User: I have a minibinder and its target, a GlcG protein from Desulfovibrionaceae.

Target: MHQTLPASNLLDLMGKVENEAGQGPPVCVAVVNASGKLAAFWGMDGTPDRVVTIAQNKAYTAMRMGTSTKAFRERLQREQLAASDFCDTSLTPLEGGIPLMGVNGRCIGGLGVSGRKTSDDHDLAVRLTDILQRALAD

Starting binder: SDEEEGERLLREILEKTKGKSFEEKVKIAREFVSRLSEREIENLIRVLIRELRKVGSKGILDADEMRIGYVILALLYAKLSKIRRR

Predicted starting complex, target first:
Amino acid sequence: MHQTLPASNLLDLMGKVENEAGQGPPVCVAVVNASGKLAAFWGMDGTPDRVVTIAQNKAYTAMRMGTSTKAFRERLQREQLAASDFCDTSLTPLEGGIPLMGVNGRCIGGLGVSGRKTSDDHDLAVRLTDILQRALAD
Amino acid sequence: SDEEEGERLLREILEKTKGKSFEEKVKIAREFVSRLSEREIENLIRVLIRELRKVGSKGILDADEMRIGYVILALLYAKLSKIRRR
């Protein structure tokens, strides 16, 4: 819907992360804008340092590729490629990244979740992007 | 059922966009969504979110359709917001 990612919407989203995450290991959530720059970040208490970069790379990958990191992983498998073949060290095939698309078909950003099994990260990322997309439509 | 309606709507918009350029897909999707009722939008949103969680041959969207799927979701929320503002 929007061509931008208003800071108030991102702040409100980050405030919902703990409730949406529910039971389980702590997670980090990152949002990047269309330029690939970090627009918002929140890490639950106890999140290992290594997952901070992973969440950011998931968000970045989803924005860059215009599809989920799950779909990117399946493309790599189908085409027998590695992420490194795209010559961008920030790309990750780890599930948990979802693109943020505008109504004009342009990618406005990406959201990434890290800290759990990648399938759980993916499911949480889907729920968080649904919340954000709904808020952006207001 | 609500689920069956959402699935039929999703299959219909994907059939109308099949084989088109991405720019044309966006135009077709915008026109398609513009004609939907509030109930149809809600049913399609639920099914689309379910299907976007999948990839490959497991669901209604194939790999080539994921990008337009996310655009359709954005269009649906925009239309729903407009309807609900009165």

How does it sit?

Reply: Every structure and outcome here is a prediction, with nothing measured. The binder's fourth helix lays Tyr70 and Val71 against the target's strand around Met101, and Tyr77 against a target helix carrying Asp130. The binder's third helix meets that same helix, while its second touches the target's Val103–Gly105 loop.

User: What does R67F do?

Reply: The binder's Arg67 hydrogen-bonds to the target's Met65 backbone. With the replacement, computed binding goes down sharply. No reliable pose emerges, so the cause is uncertain, but phenylalanine's ring cannot donate that bond.

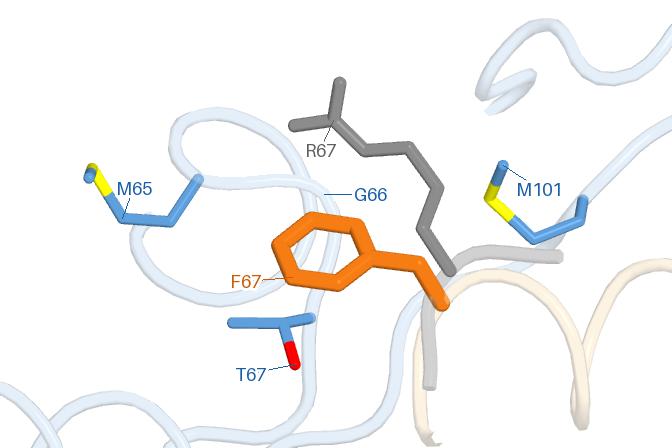
R67F beside target Met65, Gly66, Thr67 and Met101, with the old side chain gray, the new one orange and the target's residues blue. Only one of the repeated predictions is pictured each time, with dashes for its possible hydrogen bonds; the text goes by what most predictions agree on, which may be fewer bonds.

User: And K79Q?

Reply: Lys79, in the binder's fourth helix, has no lasting contact with the target. This variant is a far better predicted binder and becomes the parent sequence. Gln79 makes no steady contact either, though the binder's Leu52 backbone now bonds to target His122 and its Arg53 meets target Arg127. The effect seems indirect, and the contacts don't explain its size.

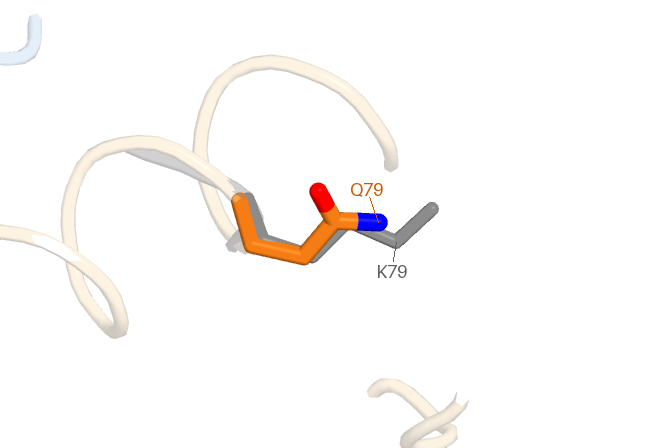
K79Q, with no target residue near enough to draw.

User: What about L75Q?

Reply: The binder's Leu75 rests against target Val103. Predicted affinity increases, and the replacement is kept. Gln75 still leans on Val103 and hydrogen-bonds to its backbone, while binder Arg30 gives up its own bond there. A polar tip may suit this loop's exposed backbone.

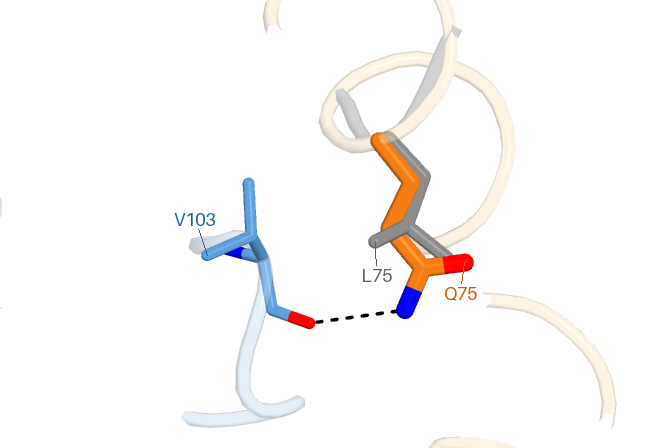
L75Q next to target Val103.

User: How does R53N fare?

Reply: Arg53, in the binder's third helix, forms a salt bridge with target Asp123, touches Val126 and bonds through its backbone to His122. The variant is expected to be a weaker binder and is dropped. Asn53 bonds to target His122 and Lys70, but the bridge goes, as does binder Ile49's packing on target Val126 and Asp130. Asparagine probably lacks the reach or charge this spot favors.

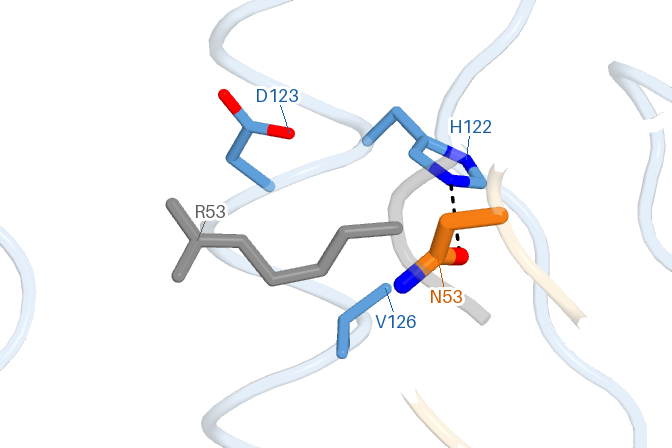
R53N with target His122, Asp123 and Val126.

User: And L73Q?

Reply: The binder's Leu73 only grazes target Asp130 and Gln133. Computed binding holds level, so leucine stays. Gln73 hydrogen-bonds to Asp130, but binder Ile49 loses touch with target Val126, perhaps offsetting that.

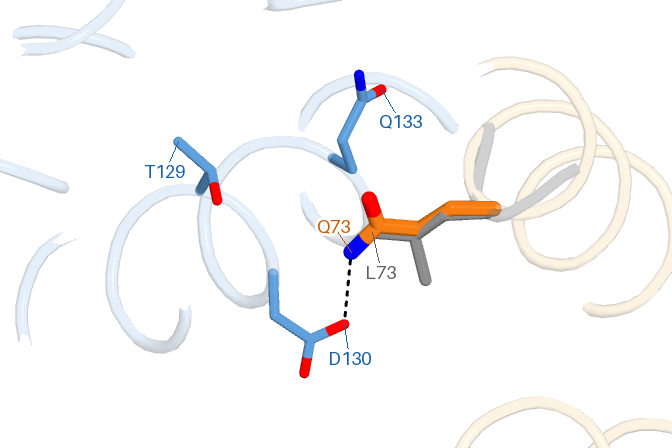
L73Q near target Thr129, Asp130 and Gln133.

User: What happens with Y77H?

Reply: The binder's Tyr77 hydrogen-bonds to target Asp130 and lies against it, Gln133 and Arg134. The variant is more likely to bind, by the model, and is carried forward. His77 retains the bond and the packing on Gln133 and Arg134, and binder Arg53 settles against target Asp123. The smaller ring may ease the fit in this parent sequence, though the contacts change little.

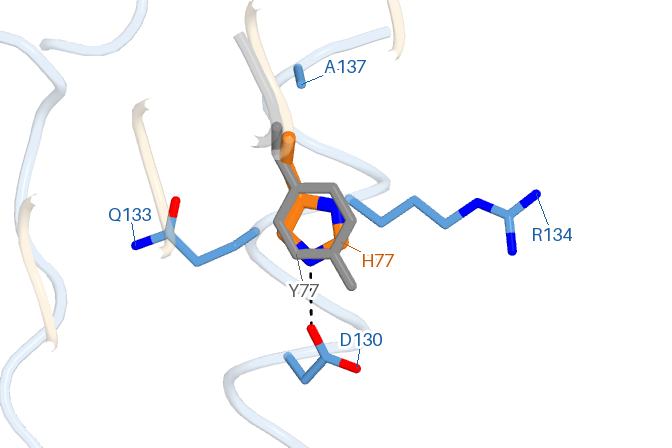
Y77H among target Asp130, Gln133, Arg134 and Ala137.

User: And M66D?

Reply: Met66, early in the binder's fourth helix, just brushes target Thr67. Predicted affinity increases, so this replacement joins the parent sequence. Asp66 hydrogen-bonds to both the backbone and side chain of target Ser68 and touches Ala71, while binder Asp64 gains a salt bridge to target Arg78. A short carboxylate plausibly suits the loop's hydrogen-bond donors better than methionine does.

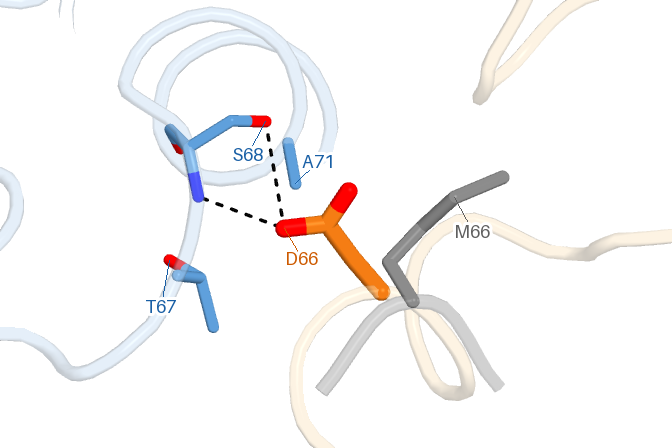
M66D beside target Thr67, Ser68 and Ala71.

User: What does L52A do?

Reply: The binder's Leu52 bonds through its backbone to target His122. Predicted affinity is essentially unchanged, and leucine remains. Ala52 makes the same bond, which needs no particular side chain. The bridge from binder Asp64 to target Arg78 disappears, apparently at little cost.

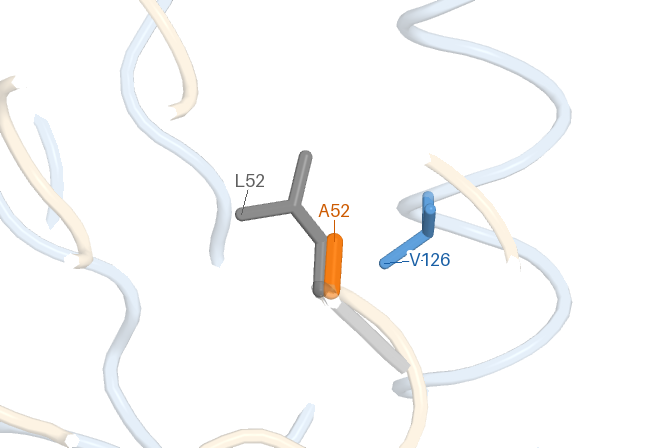
L52A near target Val126.

User: How about V55L?

Reply: Val55, in a binder loop, sits against target Lys70. The variant is an equally good predicted binder and is not adopted. Leu55 also reaches target Ala71, while binder Asp64 loses its bridge. Extra bulk seems tolerated here without adding much.

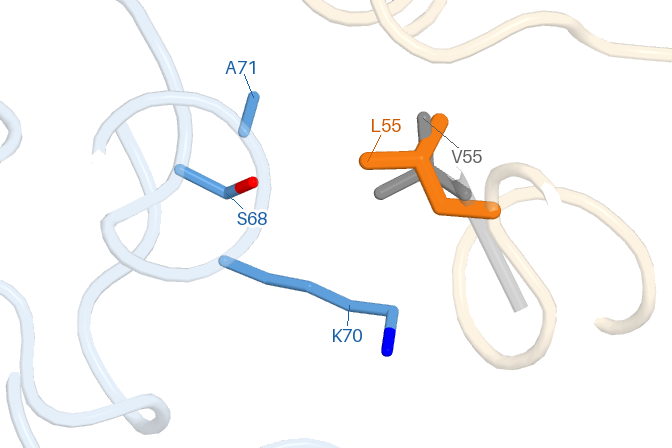
V55L with target Ser68, Lys70 and Ala71.

User: And R53K?

Reply: The binder's Arg53 now packs against target Asp123 and Val126, keeping its salt bridge and backbone bond. Computed binding hardly moves, so arginine stays. Lys53 preserves the packing and backbone bond, but lacks the bridge and sits near the target's like-charged Arg127. Taken with asparagine, this suggests that a long, positive side chain matters more than the bridge itself.

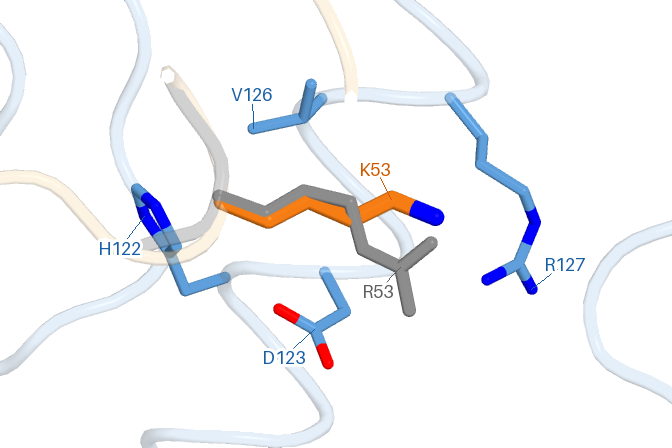
R53K among target His122, Asp123, Val126 and Arg127.

User: What about F22H?

Reply: Phe22, in the binder's second helix, rests on target Gly105. The variant is about as likely to bind, by the model, and is set aside. His22 hydrogen-bonds to the Gly105 backbone, and binder Arg85 bonds to the backbones of target Ala137 and Asp138. Such peripheral bonds may gain little over bonds to water.

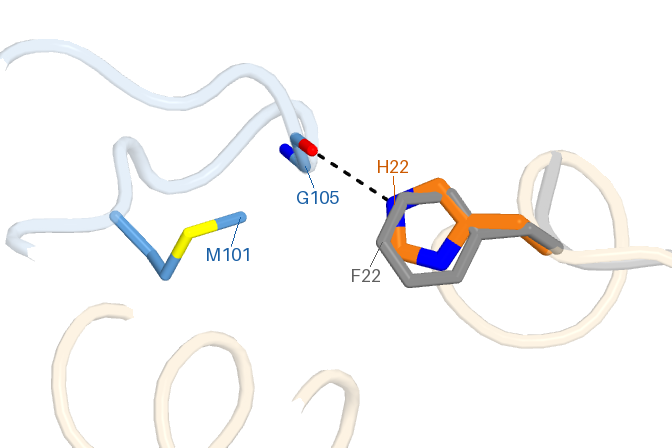
F22H beside target Met101 and Gly105.

User: And A63D?

Reply: The binder's Ala63 skims target Ala71 and Glu74. Predicted affinity stays much the same, and alanine is retained. Asp63 forms a salt bridge with target Arg78, but binder Asp64 loses its own, and the new charge lies near target Glu74. The bridge probably just changes hands.

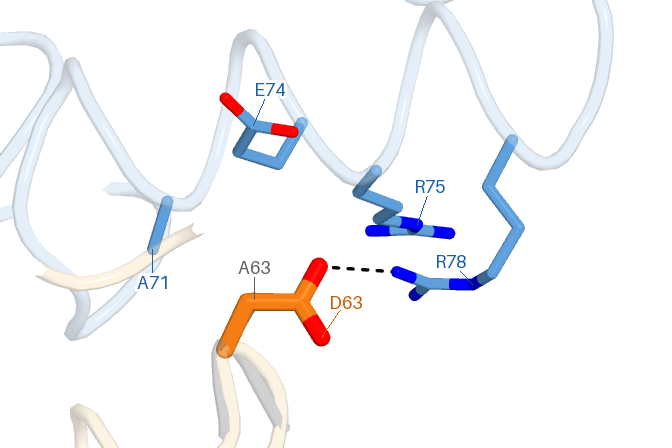
A63D facing target Ala71, Glu74, Arg75 and Arg78.

User: What does H77Y do now?

Reply: The binder's His77 bonds to target Asp130 and lies against Gln133 and Arg134. This reversal is expected to bind about as well, so histidine stays. Tyr77 restores its original contacts. Histidine's earlier edge may therefore be small or depend on the surrounding sequence, which now includes Asp66.

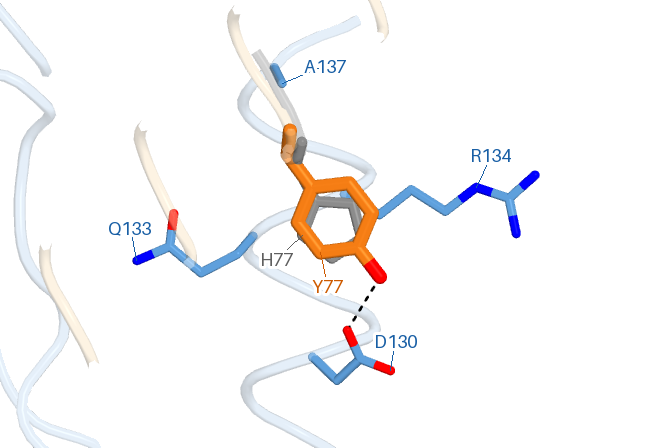
H77Y with target Asp130, Gln133, Arg134 and Ala137.

User: And Q75E?

Reply: The binder's Gln75 touches target Val103 and bonds to its backbone. Computed binding shows no real change, and glutamine remains. Glu75 keeps the packing without the bond, while the binder's Arg30 contact and Asp64 bridge lapse. The gain over leucine may thus owe more to polarity than to that particular bond.

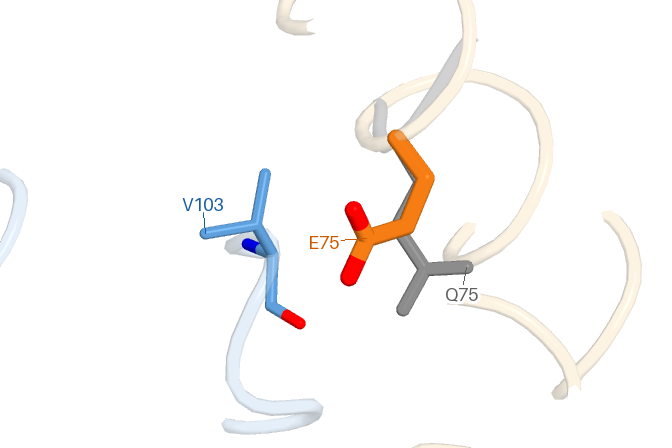
Q75E next to target Val103.

User: How does H77P fare?

Reply: The binder's His77 still sits against the target helix, bonded to Asp130. The variant is a much poorer predicted binder and is discarded. Pro77 loses those contacts and only brushes target Leu11, implying a shifted pose. Proline cannot donate a hydrogen bond and likely distorts the binder's main contact helix.

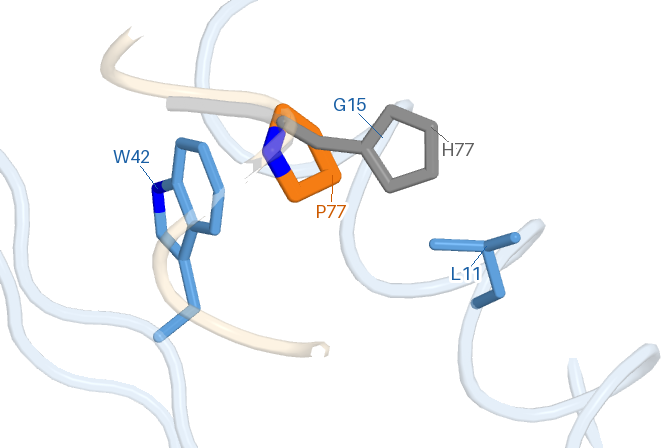
H77P near target Leu11, Gly15 and Trp42, with the old binder overlaid on the new pose.

User: What about R30E?

Reply: Arg30, in the binder's second helix, leans on target Val103. Predicted affinity is about level, and arginine is kept. Glu30 makes no lasting contact, so that touch appears dispensable.

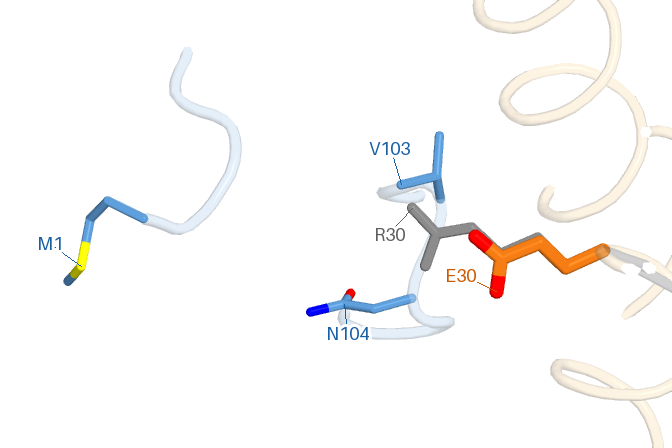
R30E with target Met1, Val103 and Asn104.

User: And A78K?

Reply: The binder's Ala78 lightly touches target Val103 and Ala137. The variant is neither a better nor a poorer predicted binder, so alanine stays. Lys78 packs against both, but confining a flexible, charged chain may cost what the contact gains.

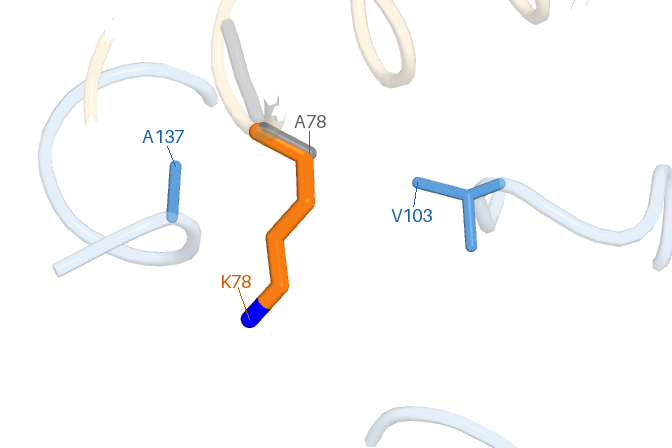
A78K beside target Val103 and Ala137.

User: Which design comes out best overall?

Reply: The one carrying M66D/L75Q/Y77H/K79Q. It is expected to be a much stronger binder than the start, and its interface is predicted with confidence.

Final binder: SDEEEGERLLREILEKTKGKSFEEKVKIAREFVSRLSEREIENLIRVLIRELRKVGSKGILDADEDRIGYVILAQLHAQLSKIRRR

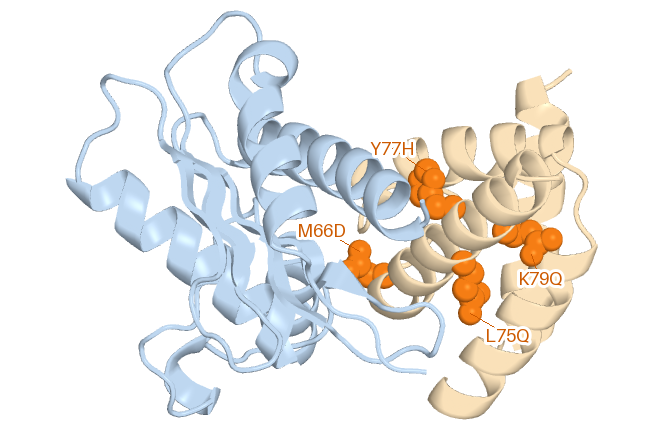
The final complex, with the target pale blue, the binder pale orange and side chains that differ from the start as orange spheres.

User: So what does this target want from a binder?

Reply: The predictions favor an unbroken fourth helix with hydrophobic packing in the middle and polar contacts on either side. Binder Tyr70 and Val71 cover the target's Ile98–Met101 stretch, and binder Ile49 covers target Val126, though none of the three is varied here. On the binder, the model favors aspartate at 66 for target Ser68, arginine at 67, glutamine or glutamate at 75 against target Val103, and histidine or tyrosine at 77 for target Asp130. It also favors arginine or lysine at 53, near target Asp123, and glutamine over lysine at 79, despite no direct contact.

The choices to avoid in the binder are phenylalanine at 67, proline at 77 and asparagine at 53. Extra contacts at its positions 22, 55, 63, 73 and 78 leave computed binding about where it is.